Designing a minibinder against a bacterial general stress protein

The target is General stress protein, from Bacteria; the sequence shown may be one domain of it.

Target sequence: MPGPLHTAQPPYNLFERQIEADVLPYCQANGIATLIYSPLCRGLLGGRLTPQTQFPPGDLRGGIDPKFAEPRYSQYLQAAEELSRLARERYGKTLPQLAVRWLLDQPGVSAILWGARKRQQLEDLAGVWGWSLEAEAMQAIDAILQRHVPEPIPPSFMAPPARAA

Starting binder sequence: MSIEIDPNDDYVPIIVLFEDDDDDDYVYVYFQTPDGDTRIYPFEKDDDRLKFRMDDDGNIRIEIE

The predicted pose of the binder on its target:
Amino acid sequence: MPGPLHTAQPPYNLFERQIEADVLPYCQANGIATLIYSPLCRGLLGGRLTPQTQFPPGDLRGGIDPKFAEPRYSQYLQAAEELSRLARERYGKTLPQLAVRWLLDQPGVSAILWGARKRQQLEDLAGVWGWSLEAEAMQAIDAILQRHVPEPIPPSFMAPPARAA
Amino acid sequence: MSIEIDPNDDYVPIIVLFEDDDDDDYVYVYFQTPDGDTRIYPFEKDDDRLKFRMDDDGNIRIEIE
Repeated sequence: MPGPLHTAQPPYNLFERQIEADVLPYCQANGIATLIYSPLCRGLLGGRLTPQTQFPPGDLRGGIDPKFAEPRYSQYLQAAEELSRLARERYGKTLPQLAVRWLLDQPGVSAILWGARKRQQLEDLAGVWGWSLEAEAMQAIDAILQRHVPEPIPPSFMAPPARAA
Repeated sequence: MSIEIDPNDDYVPIIVLFEDDDDDDYVYVYFQTPDGDTRIYPFEKDDDRLKFRMDDDGNIRIEIE
């Protein structure tokens, strides 16, 4: 009999992987669906941000999210550039396509929630289907992240629900 | 209409919301079937009947009543 179980909606992406150690194993062990949000890490994995990018008033990236403050912002952009080259050279894909494909290839992801800004991004998503990341590519991705972002800024996320029935 | 999502299967949907387009009243559920078809289903943003739930088999269902 289905209960009123809610999904966990943690941030999970190439730059925010902390849930791999706790939230994902917990949710898998307890039958809790994970609806991943922020697949492009607020645009860091979108391939369009530069050090000069300005954000609208009230946007968290413009003064609240530490990933968008120097020197960390430049470190993330350098990692994104290398990830973009890997996507293009190895698979003929864009950085957003790699970032979403990577999530699709991770165990424990039930759905991906994505706040797109333009309809062209939906057309770009068509390229995430029909392929998968090989183990060697996964290792190369990990090496890129370790070189540029060895101490990633942890995300703010909800802990899995604790329930008394 | 009901779209059943098995978290242990290859059916990981991408749920898309166009945040910069105030005239777009919809979210879009985008996924690929095992046969290789790509499906996109629009759902109204303010539809209180749109639910995500888990059934007894661990499948996620997206429902409109």

Every structure and every binding effect described here is the output of computation; none has been measured in a laboratory.

The first mutant carries Tyr11→Leu + Tyr28→Val + Thr38→Leu. In the binder, Tyr11 lies in a loop, Tyr28 in strand 3 and Thr38 in strand 4. The starting design is its parent, and the model does not place that binder on the target reliably, so no contacts can be assigned to the old residues. With these three substitutions, the predicted affinity of the binder for the target falls, and the starting design remains the parent. The new side chains have no reliable placement either, so the contacts cannot explain the decline.

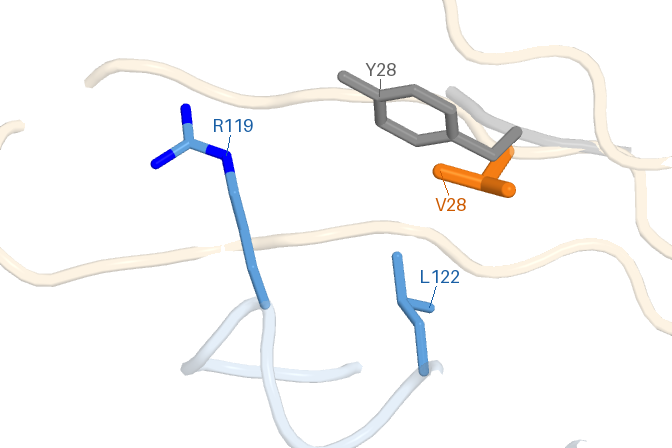
Close-up of Tyr28→Val, with the old side chain in gray, the new one in orange and the target's Arg119 and Leu122 in blue. The close-ups each come from a single predicted structure, whose polar contacts are dashed; the text follows the consensus of the predictions, so the two can differ.

The next mutant is Val12→Pro + Pro13→Ile + Ile15→Val, three changes where a binder loop runs into strand 2. The old residues again have no dependable contacts. Predicted affinity annotation (Val12→Pro + Pro13→Ile + Ile15→Val): improvement over the parent. All three are carried forward. Contacts can now be read. Pro12 rests against the target's Leu104 and Ser110. Ile13 lies on the target's Ala111 and makes backbone hydrogen bonds with Ser110 and Ile112, while Val15 covers the target's Leu113 and makes backbone hydrogen bonds with Ile112 and Trp114. A likely contributor is the removal of proline from position 13, since a proline backbone has less capacity for hydrogen bonding between strands, but the three changes cannot be separated.

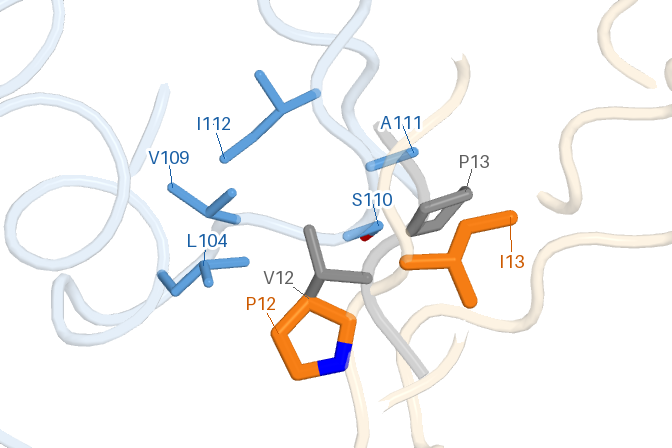
Close-up of Val12→Pro and Pro13→Ile beside the target's Leu104, Val109, Ser110, Ala111 and Ile112.

Ile60→Leu is a single substitution in strand 6 of the binder. In the parent, Ile60 touches the target's Leu5, Ala33, Thr34 and Leu35. Ile60→Leu vs. the parent: much stronger, by prediction. Leu60 becomes part of the new parent. Oddly, it keeps only the contact with the target's Leu35. Elsewhere, the binder's Met54 gains the target's Ala33, and the binder's Ile5 loses the target's Ala111. Leucine and isoleucine are equally greasy and the same size, and the contact list gets shorter, so it doesn't account for the large gain.

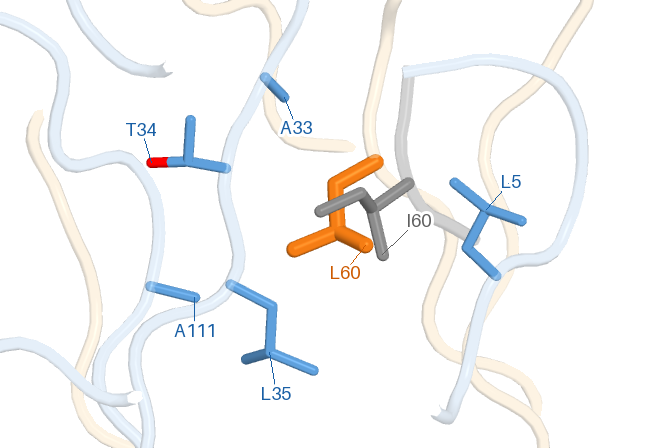
Close-up of Ile60→Leu, with the target's Leu5, Ala33, Thr34, Leu35 and Ala111.

The following mutant combines Leu17→Val + Tyr30→Ser + Phe31→Gln. In strand 2, Leu17 covers the target's Leu113 and makes backbone hydrogen bonds with Trp114 and Ala116. In strand 3, Tyr30 lies against the target's Leu122, while Phe31 has no lasting contact. The Leu17→Val + Tyr30→Ser + Phe31→Gln substitutions are predicted to reduce affinity for the target sharply, and the parent is kept. Val17 retains both backbone bonds but loses Leu113. Ser30 moves to the target's Leu125 and hydrogen-bonds to Trp129, which Gln31 only grazes. The binder's Asp20 also gains a salt bridge with the target's Arg117, while Phe18 lets go of that same arginine. The loss of greasy surface probably matters, though the trial cannot say at which position.

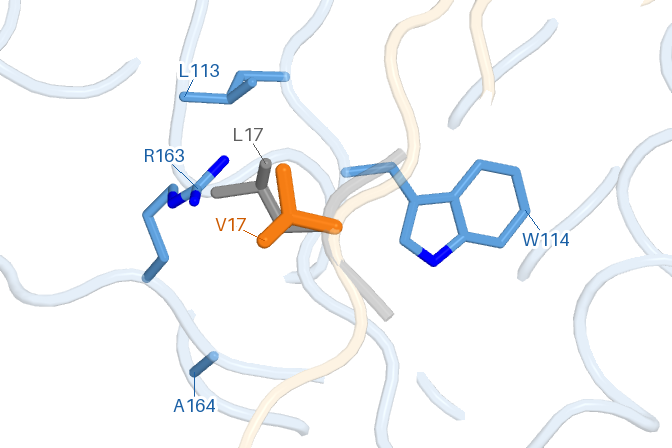
Close-up of Leu17→Val, with the target's Leu113, Trp114, Arg163 and Ala164.

Tyr30→Ser returns with a different partner, Thr38→Leu. Tyr30 still rests on the target's Leu122, and Thr38, in strand 4, has no lasting contact. With Tyr30→Ser + Thr38→Leu, the affinity of the binder for the target is predicted to fall, so neither change is kept. Ser30 again meets the target's Leu125 and hydrogen-bonds to Trp129, and Leu38 now lies against Trp129 too. In exchange, the binder's Gln32 loses its hydrogen bond to that tryptophan, and Pro34 loses its contact with it. One reading is that the new contacts at Trp129 merely replace old ones.

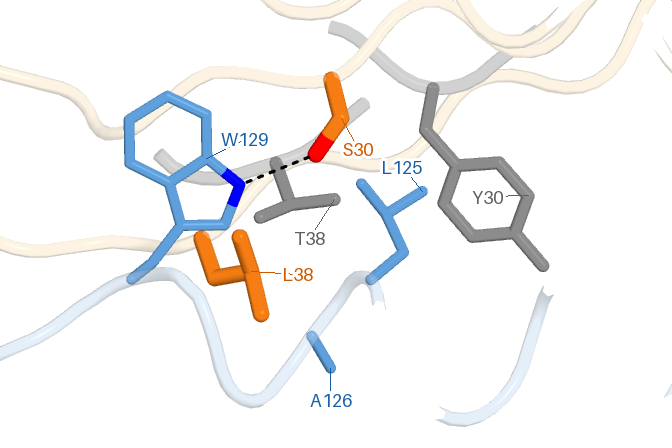
Close-up of Tyr30→Ser and Thr38→Leu near the target's Leu125, Ala126 and Trp129, with the old binder laid onto the new pose.

Val16→Leu + Leu17→Val changes two neighbors in strand 2. Val16 sits against the target's Trp114 and Leu125; Leu17 covers Leu113 and holds backbone hydrogen bonds with Trp114 and Ala116. Predicted affinity annotation (Val16→Leu + Leu17→Val): improvement over the parent. Both substitutions enter the new parent. Leu16 now reaches the target's Trp114, Ala116, Leu122 and Leu125, while Val17 keeps its backbone bonds and gives up Leu113. The binder's Asp21 also gains contact with the target's Arg117, including a backbone hydrogen bond. The longer side chain at position 16 plausibly covers more of the greasy surface, though this pair alone does not prove it.

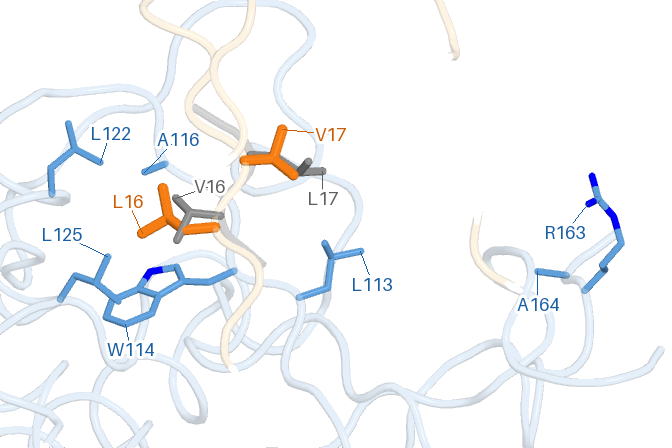
Close-up of Val16→Leu and Leu17→Val, with the target's Leu113, Trp114, Ala116, Leu122, Leu125, Arg163 and Ala164.

Val17→Phe + Phe18→Tyr + Leu60→Val alters strand 2 twice and strand 6 once. Val17 contributes backbone hydrogen bonds with the target's Trp114 and Ala116. Phe18 lies across the target's Ala116, Arg117, Lys118, Arg119 and Leu122, and Leu60 touches Leu35. Val17→Phe + Phe18→Tyr + Leu60→Val vs. the parent: weaker, by prediction. The parent is unchanged. Phe17 keeps the backbone bonds and adds the target's Leu113, Tyr18 keeps every contact of Phe18, and Val60 adds Ala33. Against these, Ile14 loses the target's Trp114 and Asp21 loses its backbone bond with Arg117. The direct contacts look as good as before, so the cause remains unclear.

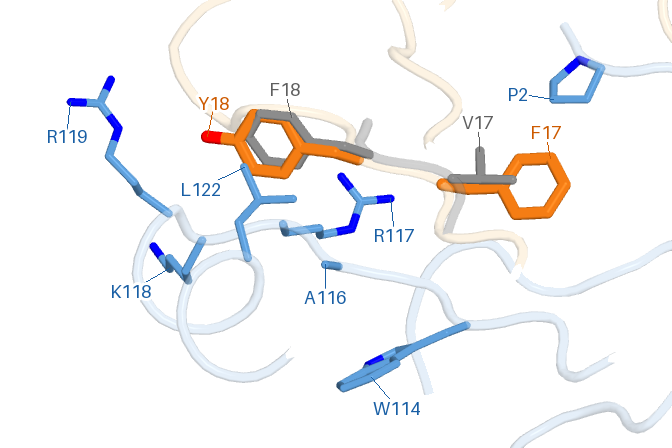
Close-up of Val17→Phe and Phe18→Tyr, with the target's Pro2, Trp114, Ala116, Arg117, Lys118, Arg119 and Leu122.

Arg49→Asp + Lys51→Arg + Arg53→Ser rewrites three charged positions in strand 5. None of the old side chains has a lasting contact with the target. The Arg49→Asp + Lys51→Arg + Arg53→Ser substitutions are predicted to enhance affinity for the target, and all three are carried into the new parent. Asp49 and Arg51 still touch nothing steadily, and Ser53 makes only slight contact with the target's Leu35. Nearby, the binder's Tyr11 gains the target's Ser110, Phe52 gains Leu113 and Met54 gains Ala111, while the binder's Pro7 leaves Gly31, Ile32 and Ala33. The benefit may therefore be indirect, and it can't be assigned to any one change.

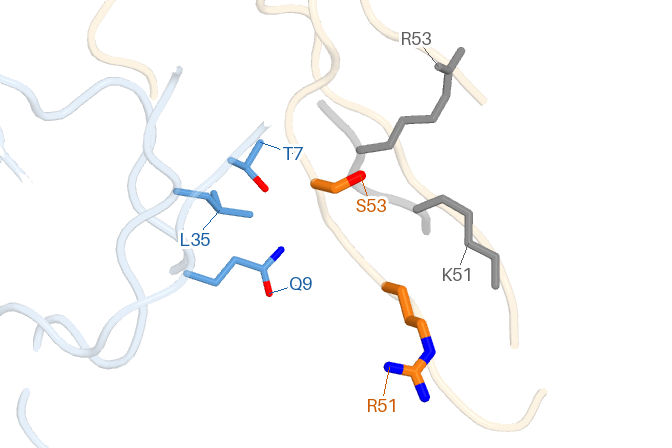
Close-up of Arg53→Ser and Lys51→Arg near the target's Thr7, Gln9 and Leu35, with the old binder laid onto the new pose.

Ile14→Trp + Val15→Met + Pro34→Met reaches into the center of the interface. Ile14, in strand 2, touches the target's Leu104, Trp114, Leu125, Val128 and Trp129. Val15 covers Leu113 and makes backbone hydrogen bonds with Ile112 and Trp114, and Pro34, in a loop, rests on Trp129. With Ile14→Trp + Val15→Met + Pro34→Met, the binder's predicted affinity for the target falls steeply, and the parent stands. Trp14 keeps Leu125 and Val128 and adds Val100, but loses the target's Leu104, Trp114 and Trp129. Met15 keeps only its backbone bonds, and Met34 just brushes Trp129. The bulk of tryptophan may fit poorly where isoleucine sat, but the other two changes could share the blame.

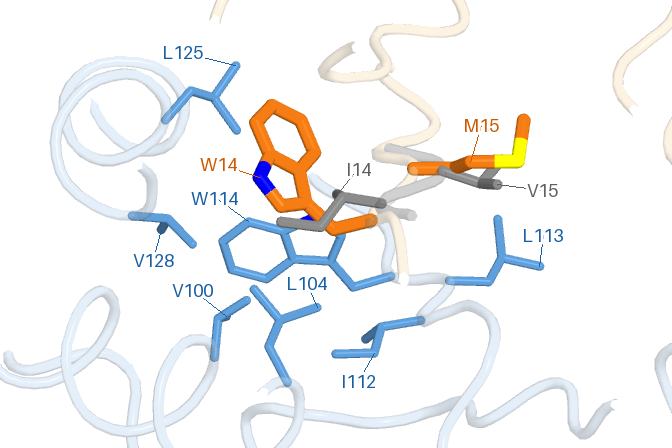
Close-up of Ile14→Trp and Val15→Met, with the target's Val100, Leu104, Ile112, Leu113, Trp114, Leu125 and Val128.

Leu16→Val is tried alone. In the parent, Leu16 covers the target's Trp114, Ala116, Leu122 and Leu125. Predicted affinity annotation (Leu16→Val): large decline from the parent. Leu16 is retained. Val16 has only light contact with Trp114, Leu122 and Leu125 and none with Ala116, and the binder's Tyr30 also loses the target's Leu122. With nothing else changed, the effect belongs to this position, and the likely reason is that valine is too small to cover the same greasy surface.

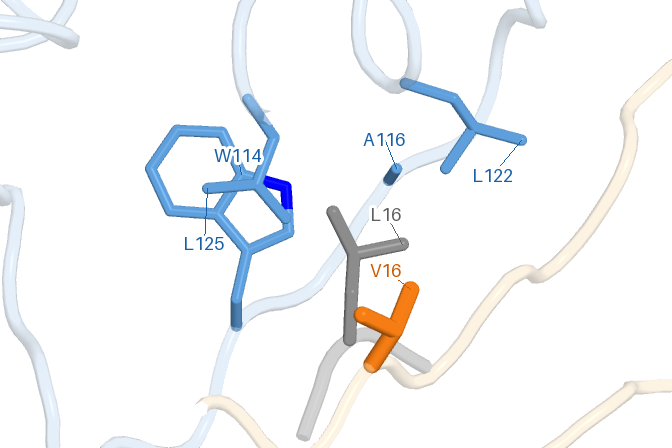
Close-up of Leu16→Val, with the target's Trp114, Ala116, Leu122 and Leu125.

Ile14→Val + Phe18→Ile + Asp20→Asn trims two greasy side chains in strand 2 and removes a charge from the loop after it. Ile14 has its five contacts on the target (Leu104, Trp114, Leu125, Val128 and Trp129), Phe18 spans Ala116 to Arg119 plus Leu122, and Asp20 grazes Arg117. Ile14→Val + Phe18→Ile + Asp20→Asn vs. the parent: far weaker, by prediction. None is kept. Val14 loses only the target's Val128, Ile18 is reduced to glancing contact along its whole stretch, and Asn20 still grazes Arg117. The binder's pose also shifts, so contacts are harder to compare. Smaller side chains covering less surface may be part of the answer, with no way to divide the loss.

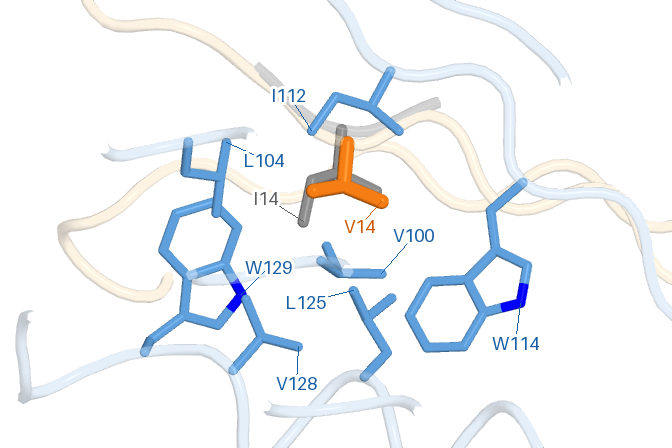
Close-up of Ile14→Val, with the target's Val100, Leu104, Ile112, Trp114, Leu125, Val128 and Trp129.

Ile14→Met + Ser53→Val + Met54→Ile pairs strand 2 with strand 5. Ile14 holds the contacts just described, Ser53 lightly touches the target's Leu35, and Met54 lies against Ala33, Leu35 and Ala111. The Ile14→Met + Ser53→Val + Met54→Ile substitutions are predicted to reduce affinity for the target, and the parent remains. Met14 exchanges the target's Leu104 and Val128 for Val100 and Ile112, Val53 has no steady contact, and Ile54 keeps only Ala33. The shorter reach of isoleucine at position 54 may contribute, but the three effects are mixed.

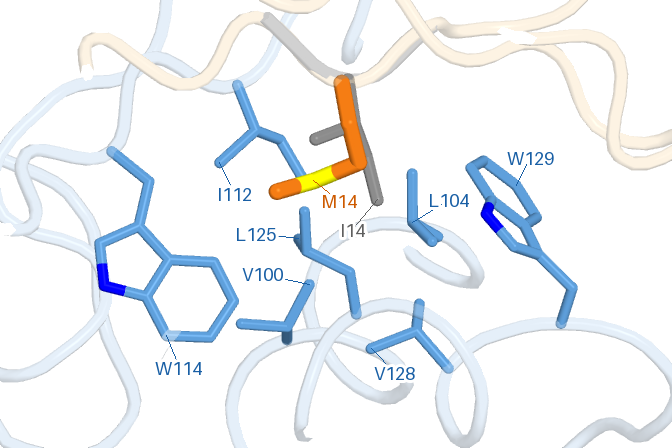
Close-up of Ile14→Met, with the target's Val100, Leu104, Ile112, Trp114, Leu125, Val128 and Trp129.

Tyr30→Ser now appears by itself. Tyr30, in strand 3, rests on the target's Leu122. With Tyr30→Ser, the affinity of the binder for the target is predicted to drop by a large margin, and Tyr30 stays. Ser30 finds no steady contact. Phe18 also loses the target's Arg117 and Lys118, and Ile14 loses Val128, although Asp20 gains a salt bridge with Arg119. A small polar serine probably cannot replace the broad aromatic surface that tyrosine lays on Leu122.

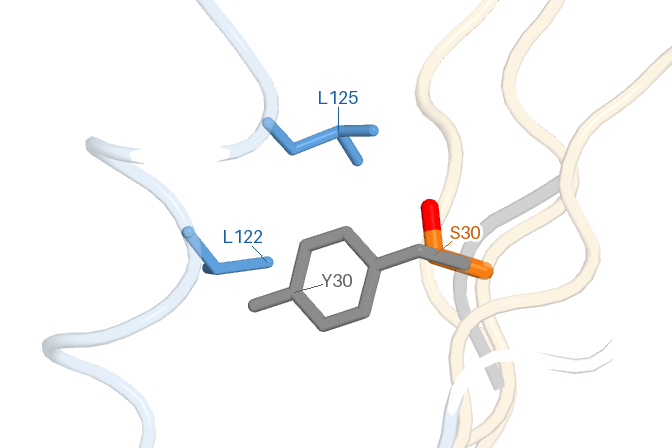
Close-up of Tyr30→Ser, with the target's Leu122 and Leu125.

Ile14→Trp + Pro34→Trp + Met54→Tyr places three large aromatics at once. The old Ile14 makes its five contacts, Pro34 rests on the target's Trp129, and Met54 lies against Ala33, Leu35 and Ala111. Predicted affinity annotation (Ile14→Trp + Pro34→Trp + Met54→Tyr): large decline from the parent. The parent is kept. Trp14 retains only the target's Leu125 and Trp129, and Trp34 has no steady contact. Tyr54 meets Gly3, Pro4, Ile32 and Ala33 and hydrogen-bonds to the backbone of Ala33. Excess bulk is a plausible problem, though not one that can be pinned to a single residue.

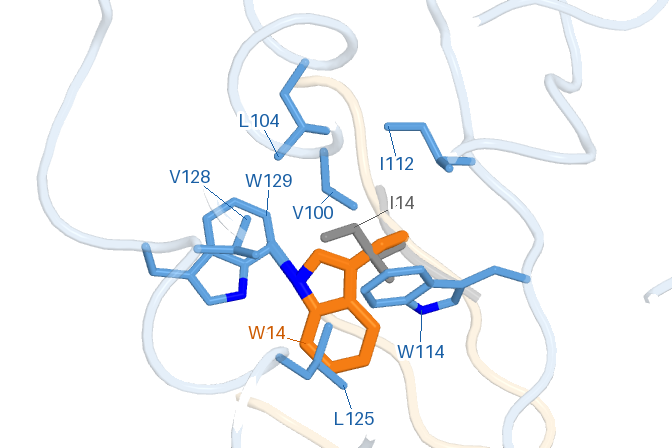
Close-up of Ile14→Trp, with the target's Val100, Leu104, Ile112, Trp114, Leu125, Val128 and Trp129.

Tyr11→Leu + Ile13→Arg + Leu16→Gln changes the loop and strand 2 together. Tyr11 touches the target's Ser110. Ile13 lies on Ala111 and makes backbone hydrogen bonds with Ser110 and Ile112, while Leu16 covers Trp114, Ala116, Leu122 and Leu125. Tyr11→Leu + Ile13→Arg + Leu16→Gln vs. the parent: much weaker, by prediction. None is adopted. Leu11 has no steady contact, and Arg13 keeps only the backbone bond with Ile112. Gln16 still touches all four of the old neighbors, but a polar side chain is likely a poor match for such greasy surroundings.

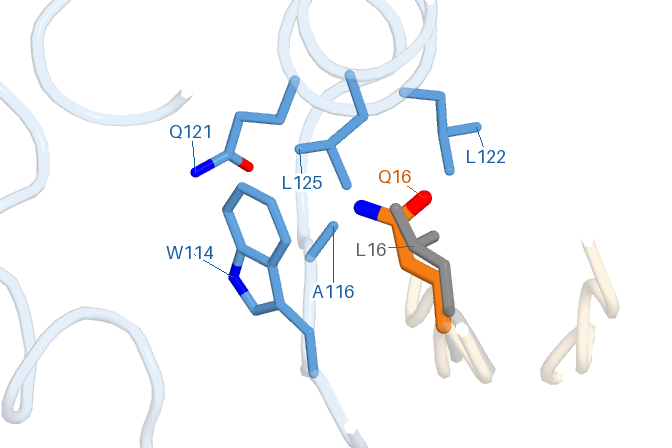
Close-up of Leu16→Gln, with the target's Trp114, Ala116, Gln121, Leu122 and Leu125.

Tyr11→Leu + Leu16→Glu + Glu19→Ala also changes position 16. Tyr11 and Leu16 begin with the contacts just given, and Glu19, in a loop, makes a backbone hydrogen bond with the target's Ala116. The Tyr11→Leu + Leu16→Glu + Glu19→Ala substitutions are predicted to reduce affinity for the target strongly, so the parent is unchanged. Leu11 only skims Ser110, Glu16 touches the same four target residues as Leu16, and Ala19 keeps the backbone bond. The pose shifts as well. A negative charge set among greasy side chains is a probable cost, though not a proven sole cause.

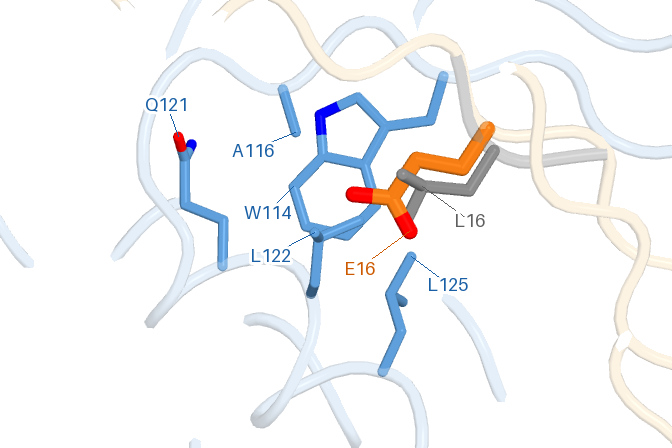
Close-up of Leu16→Glu, with the target's Trp114, Ala116, Gln121, Leu122 and Leu125.

The overall best is therefore the mutant that took in Arg49→Asp + Lys51→Arg + Arg53→Ser on top of the earlier accepted changes at positions 12, 13, 15, 16, 17 and 60. It is predicted to bind far more strongly than the starting design, with a confidently modelled interface.

Final binder sequence: MSIEIDPNDDYPIIVLVFEDDDDDDYVYVYFQTPDGDTRIYPFEKDDDDLRFSMDDDGNLRIEIE

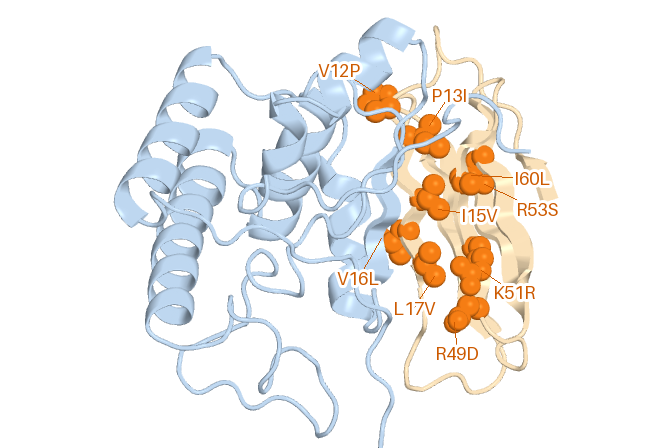
The whole final complex, with the target in pale blue, the binder in pale orange and the side chains that differ from the start as orange spheres.

What the predictions favor is, first, a binder strand that pairs with the target's strand from Ala111 to Ala116. Binder residues 13, 15, 17 and 19 supply the backbone hydrogen bonds, so a proline within this stretch is best avoided. Ile13 and Val15 also place greasy side chains on the target; arginine at 13 and methionine at 15 appear only in losing combinations.

The clearest side-chain lessons concern positions 16 and 30, each tested alone. Position 16 wants leucine, which fills the greasy surface formed by the target's Trp114, Ala116, Leu122 and Leu125. Valine is predicted to be much worse, and glutamine and glutamate also fare badly, though alongside other changes. Position 30 wants tyrosine against the target's Leu122, not serine. Leucine is also favored over isoleucine at position 60, for reasons the contacts leave open.

Elsewhere the advice is more tentative. Isoleucine at 14 sits among the target's Leu104, Trp114, Leu125, Val128 and Trp129, and every mutant replacing it with valine, methionine or tryptophan is predicted to be weaker, always with other changes present. Phe18, Pro34 and Met54 likewise have no successful replacement, but none was tested alone. Asp21 forms salt bridges with the target's Arg117 and Lys118, so an acidic residue suits that end of the interface, although no mutant tests it. In short, the predictions favor keeping the strand pairing, covering the greasy patch with side chains of the right size, and keeping polar or charged groups out of it.